How does a binder grip a surface that is part charged and part greasy? On this guanylate cyclase domain-containing protein from the Terrabacteria group, a largely helical site sets glutamates, which need polar partners when buried, beside small hydrophobic residues. Our binder is a nanobody, and its structures and binding effects are all calculated, with nothing measured.

Target: MQTELPTGTVTFLFTDVEESTRLLAELGTAEYAEALQGHRVVIRAALATHGGSEVDTQGDAFFCAFASARAAVACAETVQSSLAAGPIRVRIGIHTGEALVVDHHYVGID

Starting nanobody: QVQLQESGGGLVQPGGSLRLSCAASGTDIRLLGLGWYRQAPGKERELVASIYTEEEINYAESVEGRFTISRDNVKNTLYLQMNSLKPEDTAMYYCRDFVHGSWGQGTQVTVSS

In silico complex, binder last:
Amino acid sequence: MQTELPTGTVTFLFTDVEESTRLLAELGTAEYAEALQGHRVVIRAALATHGGSEVDTQGDAFFCAFASARAAVACAETVQSSLAAGPIRVRIGIHTGEALVVDHHYVGID
Amino acid sequence: QVQLQESGGGLVQPGGSLRLSCAASGTDIRLLGLGWYRQAPGKERELVASIYTEEEINYAESVEGRFTISRDNVKNTLYLQMNSLKPEDTAMYYCRDFVHGSWGQGTQVTVSS
């Protein structure tokens, strides 16, 4: 069960794996799958620690929401430090905006 | 840096049981995907079991129903309970951190035949 989605002024955090095609070729299918699954563990643990909500996950990309920008930044720092020294690197973008939730989905302008 | 240390290997008769431990340091085990591998003499290392969450556990077909992977987040330790051991289970057993690619030093399991 996801944490309830914040409304009003919301800070979004999104991630994607850098150079995923090259990394897959370099590691091979099995090792890449293990590393990718491990990085999901890291992101989800960081969300739980910092009070973020997982809105959507598509392959190697996460879309998350936070009630505060401070929490989103702290989460990004945890993700980057936890993935350091491993093969998976992620790009992280953070954006604050106004959002409305209807039936557990963000609607309107993104 | 994540460090992993296995223990609990030994010599056991067929049908016996052993519990392997893998103590992790350098990070919280909840931030890791973890697995047990084994390597028998002359063979390649093979995955035995993996755990990412309590709902995301996988076993090799050859050990399913006999082995149980688990973890203790307070002790920061991964376990492998091995029951109904067979001579074919004889191998060096390693734990692995999937996030960083770290390996432990291994612990020998020998099932006498």

Numbering runs sequentially along each chain, without an antibody scheme. Each design is compared with the reference, the best so far, initially the starting nanobody.

## Design 1: R30S and F98Y

The binder's Arg30, in CDR1, grazes the target's Val41 and Ala45, while Phe98, in CDR3, rests against the target's Glu34. With serine and tyrosine in their places, predicted affinity is much lower. No reliable pose emerges, and either mutation could be responsible.

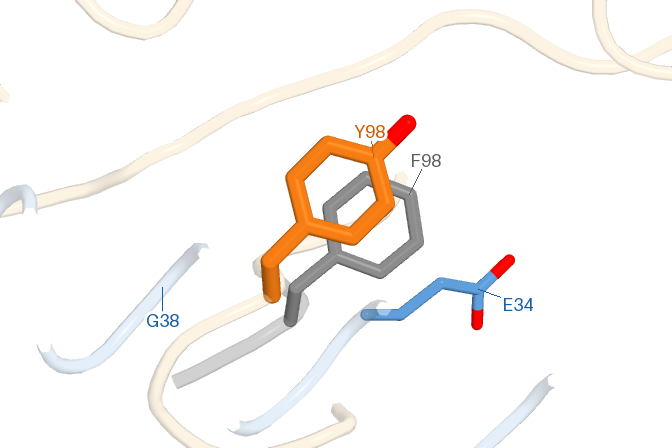
F98Y near the target's Glu34 and Gly38, with the old side chain gray, the new one orange and target residues blue. Each close-up shows one of several predicted models, with close polar atoms joined by dashes; a bond that most other predictions lack is treated as absent in the text.

## Design 2: Y52W and F98L

Tyr52, in the binder's CDR2, lies across the target's Gln37, Gly38 and Val41. Enlarging it while giving Phe98's place beside Glu34 to leucine is computed to be strongly unfavorable. The complex is uncertain; tryptophan may be too bulky, but its effect is not isolated.

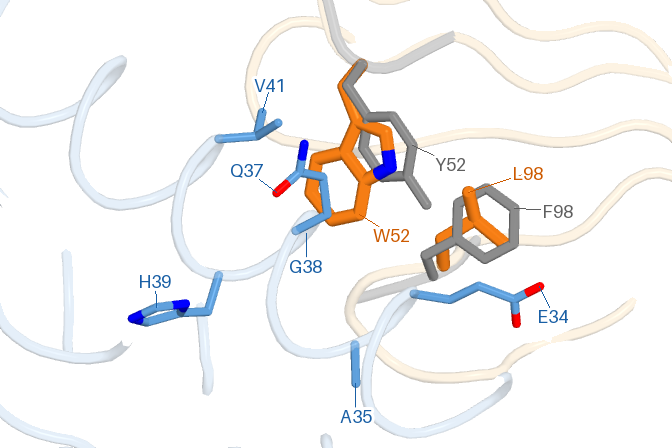
Y52W and F98L laid onto the earlier pose, along the target's Glu34, Gln37, Gly38 and Val41.

## Design 3: F98N

On its own, the binder's ring against Glu34 becomes a small amide. This is expected to reduce affinity sharply, and no convincing pose remains. Asparagine can donate hydrogen bonds to a carboxylate, so polarity alone is apparently insufficient.

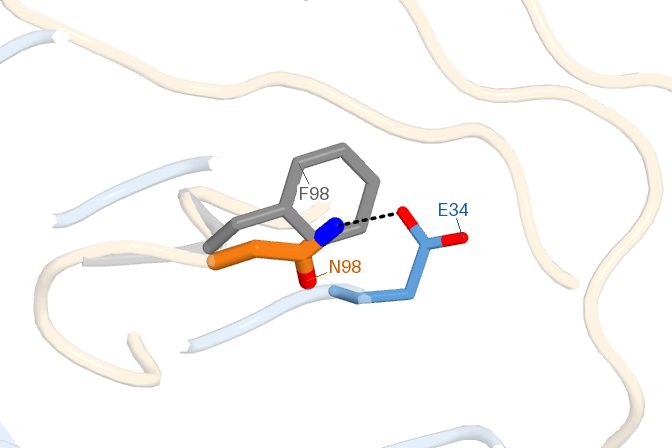
F98N beside the target's Glu34.

## Design 4: Y52H and E56D

Two CDR2 side chains shrink: Tyr52, on the target's Gln37, Gly38 and Val41, and Glu56, which touches and hydrogen-bonds to Gln37. Predicted affinity is far lower.

His52 contacts Glu34 and Gln37 and hydrogen-bonds to Glu34 and the Gly38 backbone, while Asp56 keeps the Gln37 bond. The binder's Leu47 and Ser50 also reach Glu34. However, its framework Tyr37 loses a hydrogen bond to Glu34, Arg96 loses its salt bridge there, and His100 releases the target's Ser82 backbone. The new contacts seem poor compensation.

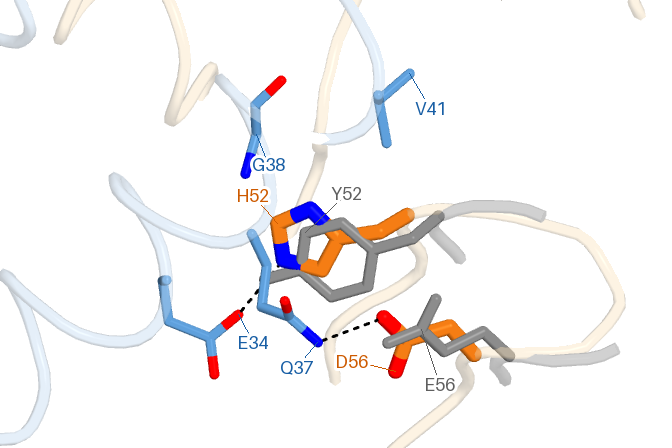
Y52H and E56D with the target's Glu34, Gln37, Gly38 and Val41.

## Design 5: R96N

Arg96, in the binder's CDR3, forms salt bridges with the target's Glu31 and Glu34. Asparagine here is computed to be highly unfavorable, leaving no dependable pose. Short and neutral, it probably cannot satisfy two carboxylates.

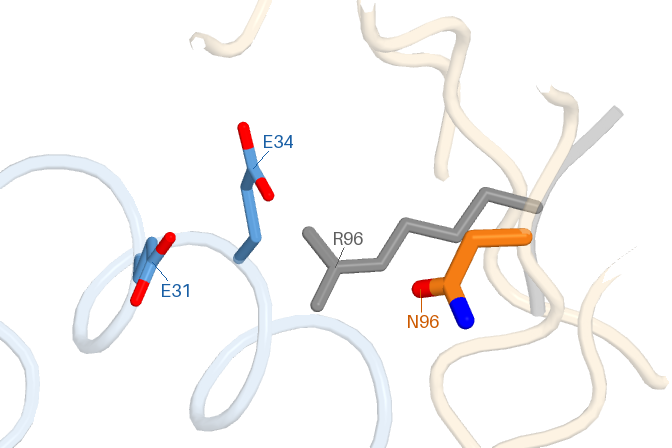
R96N facing the target's Glu31 and Glu34.

## Design 6: L31I and F98M

The binder's Leu31, in CDR1, brushes the target's Val41, Val42, Ala45 and Ser82. It becomes isoleucine, while methionine replaces Phe98 against Glu34. Predicted affinity is much lower and the binding mode unresolved. Both positions stay hydrophobic, so shape may matter at either.

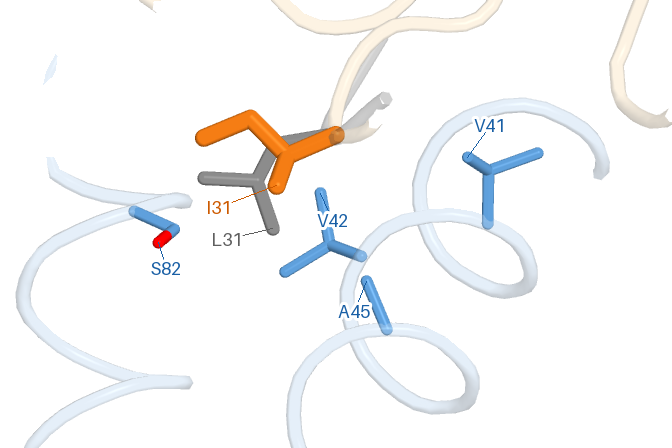
L31I near the target's Val41, Val42, Ala45 and Ser82.

## Design 7: V99F

Val99, in the binder's CDR3, nestles against the target's Gly38 and Val42. Phenylalanine is expected to reduce affinity greatly. No firm pose is found, perhaps because a ring overfills the shallow space above the glycine.

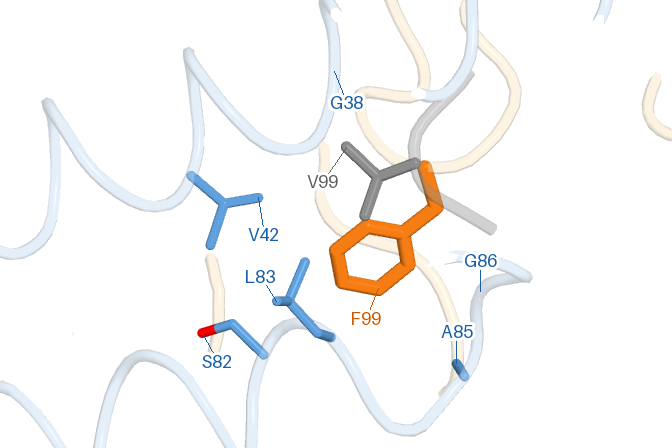
V99F among the target's Gly38, Val42, Ser82 and Leu83.

## Design 8: H100L

The binder's His100, also in CDR3, hydrogen-bonds to the target's Ser82 backbone and touches Ala85. With leucine, predicted affinity is far lower and the placement uncertain. A hydrocarbon side chain cannot hydrogen-bond, which plausibly loosens this end of the interface.

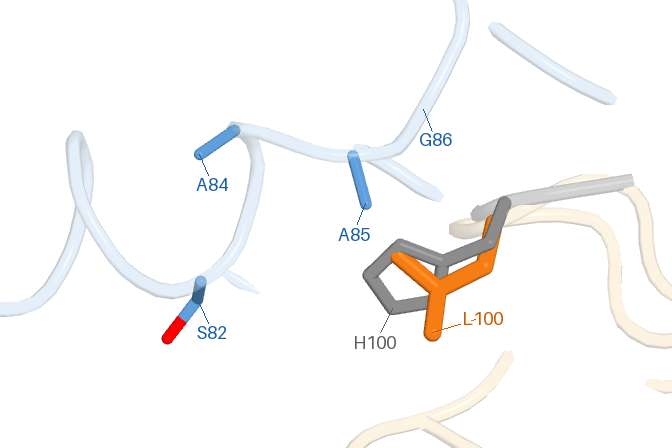
H100L beside the target's Ser82, Ala85 and Gly86.

## Design 9: Y52S and E56V

The binder's Tyr52 and Glu56 both contact the target's Gln37, with the tyrosine also covering Gly38 and Val41. Serine and valine together are computed to be very unfavorable. No trustworthy complex forms, possibly because a broad contact surface and a hydrogen-bonding group vanish at once.

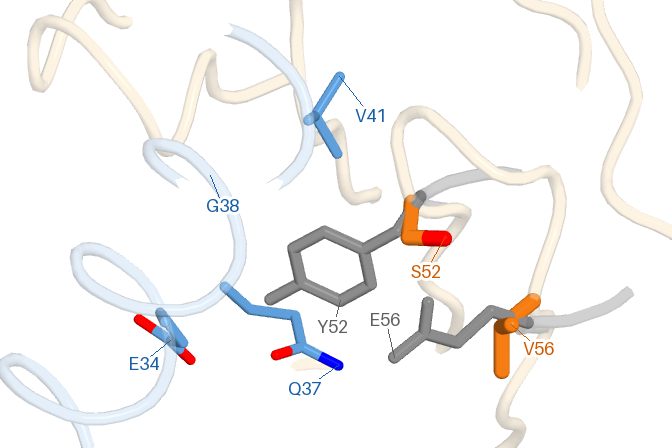
Y52S and E56V laid onto the earlier pose, near the target's Gln37, Gly38 and Val41.

## Design 10: R30G and G33A

These CDR1 residues only skim the target, Arg30 at Val41 and Ala45 and Gly33 at Val41. Moving the glycine from position 33 to 30, with alanine left behind, is expected to reduce affinity heavily. The pose is unclear, and such faint contacts do not explain why; loop conformation may be involved.

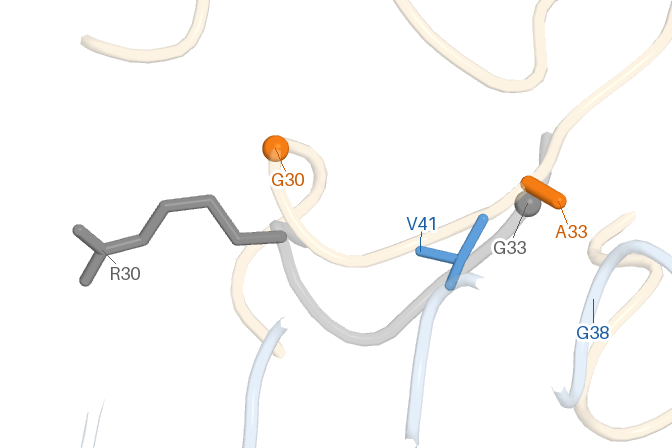
G33A and R30G near the target's Gly38 and Val41.

## Design 11: Y52S and E56A

Serine again replaces the binder's Tyr52 over Gln37, Gly38 and Val41, now with alanine replacing Glu56, the partner of Gln37. Predicted affinity is much lower, with no settled pose. Valine's branching alone therefore seems unlikely to explain design 9.

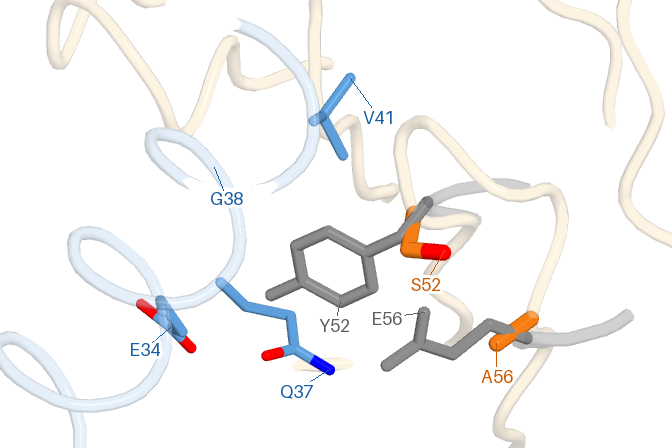
Y52S and E56A laid onto the earlier pose, by the target's Gln37, Gly38 and Val41.

## Design 12: F98M

Methionine alone replaces the binder's Phe98 against Glu34. The mutation is computed to be strongly unfavorable and yields no credible pose. A flexible, nonpolar chain may suit the carboxylate poorly, and it could account for design 6 without any help from L31I.

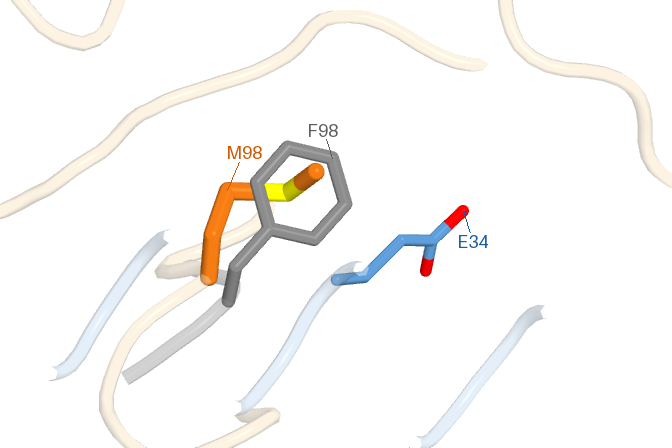
F98M next to the target's Glu34.

## Design 13: L32H and F98V

Leu32, in the binder's CDR1, lightly touches the target's Val41. Histidine here, with valine replacing Phe98 on Glu34, is expected to reduce affinity substantially. The complex is poorly defined, and the two effects cannot be separated.

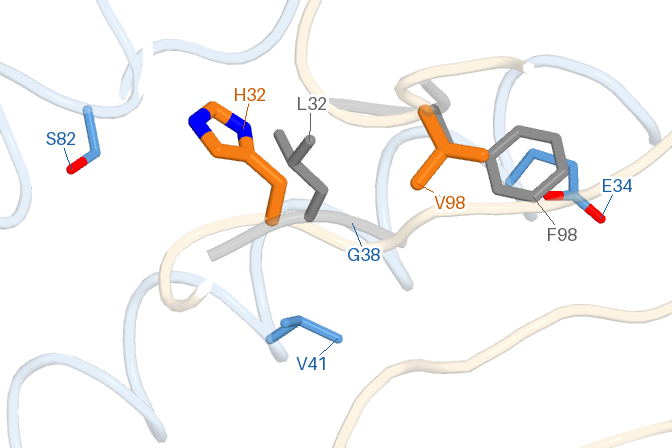
F98V and L32H with the target's Glu34, Gly38, Val41 and Ser82.

## Design 14: G33L and Y52S

The binder's Gly33, at the edge of Val41, grows, while Tyr52, spanning Gln37, Gly38 and Val41, shrinks. Predicted affinity is far lower. No reliable pose appears, so added bulk in CDR1 apparently fails to stand in for the ring. The starting nanobody remains the reference.

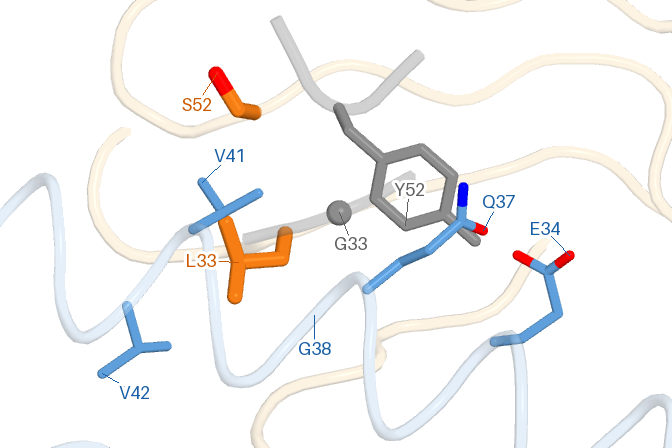
Y52S and G33L along the target's Gln37, Gly38, Val41 and Val42.

## Design 15: G101L

Gly101, in the binder's CDR3, has no consistent contact with the target. Leucine here is expected to enhance affinity, and this design becomes the reference. The new side chain meets the target's Leu27 and Pro87, although Tyr52 slips off Gly38. Covering an unused hydrophobic patch probably outweighs that loss.

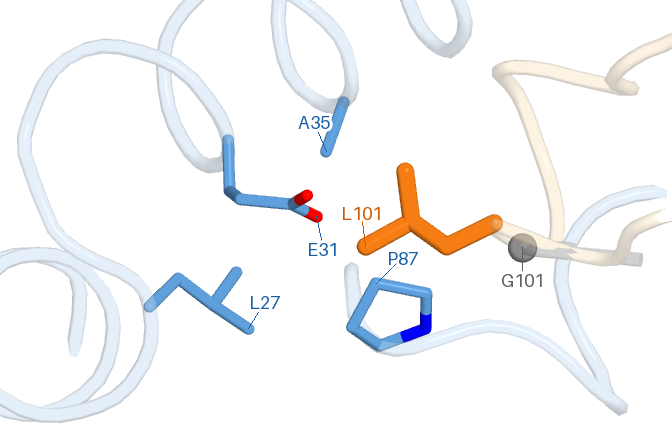
G101L near the target's Leu27, Glu31, Ala35 and Pro87.

## Design 16: L31M and F98S

With Leu101 in place, methionine replaces the binder's Leu31, which skims Val41, Val42, Ala45 and Ser82, and serine replaces Phe98 against Glu34. The pair is computed to be favorable, and both mutations are kept.

Met31 settles onto the target's Val42 and Ala45, and Ser98 touches and hydrogen-bonds to Glu34. Leu101 also reaches Glu34, while the binder's Tyr37 loses its bond there. Methionine's reach and serine's compact hydroxyl may both help, but neither is tested alone or without Leu101.

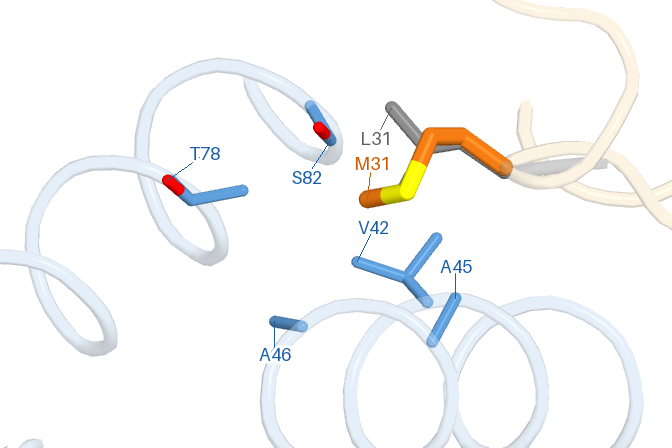
L31M among the target's Val42, Ala45, Ala46, Thr78 and Ser82.

## What the target wants

The best design overall is design 16, carrying L31M, F98S and G101L. Its modelled interface is confident, and its predicted affinity is much higher than the starting nanobody's.

Final nanobody: QVQLQESGGGLVQPGGSLRLSCAASGTDIRMLGLGWYRQAPGKERELVASIYTEEEINYAESVEGRFTISRDNVKNTLYLQMNSLKPEDTAMYYCRDSVHLSWGQGTQVTVSS

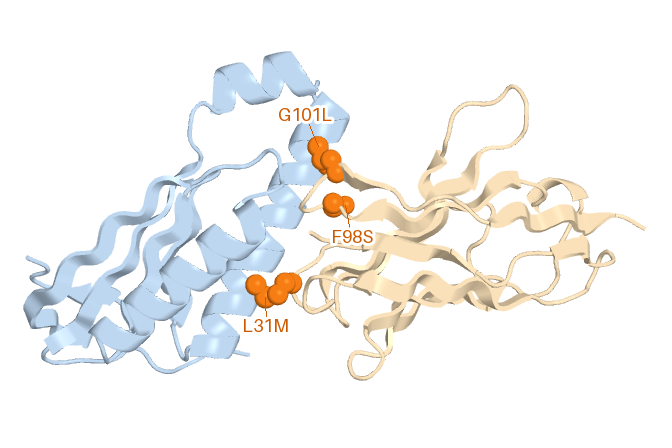
The final complex, with the target pale blue, the binder pale orange and the mutated side chains as orange spheres.

The predictions favor a polar center with hydrophobic flanks. The binder's Arg96 supplies a long, positive side chain for the target's Glu31 and Glu34, and Ser98 adds a small hydrogen-bond donor. On the flanks, Leu101 covers Leu27, Ala35 and Pro87, while Met31 lies on Val42 and Ala45. The models also favor a compact Val99 over Gly38 and Val42, His100 bonded to the Ser82 backbone, the Tyr52 ring on Gln37 and Val41, and Glu56 bonded to Gln37.

They disfavor neutral asparagine at binder position 96, a bulky ring at 99, leucine at 100, and shrinking 52 and 56 together. Position 98 calls for care: asparagine and methionine each fare badly in the starting nanobody, and serine is favored only in the company of Met31 and Leu101.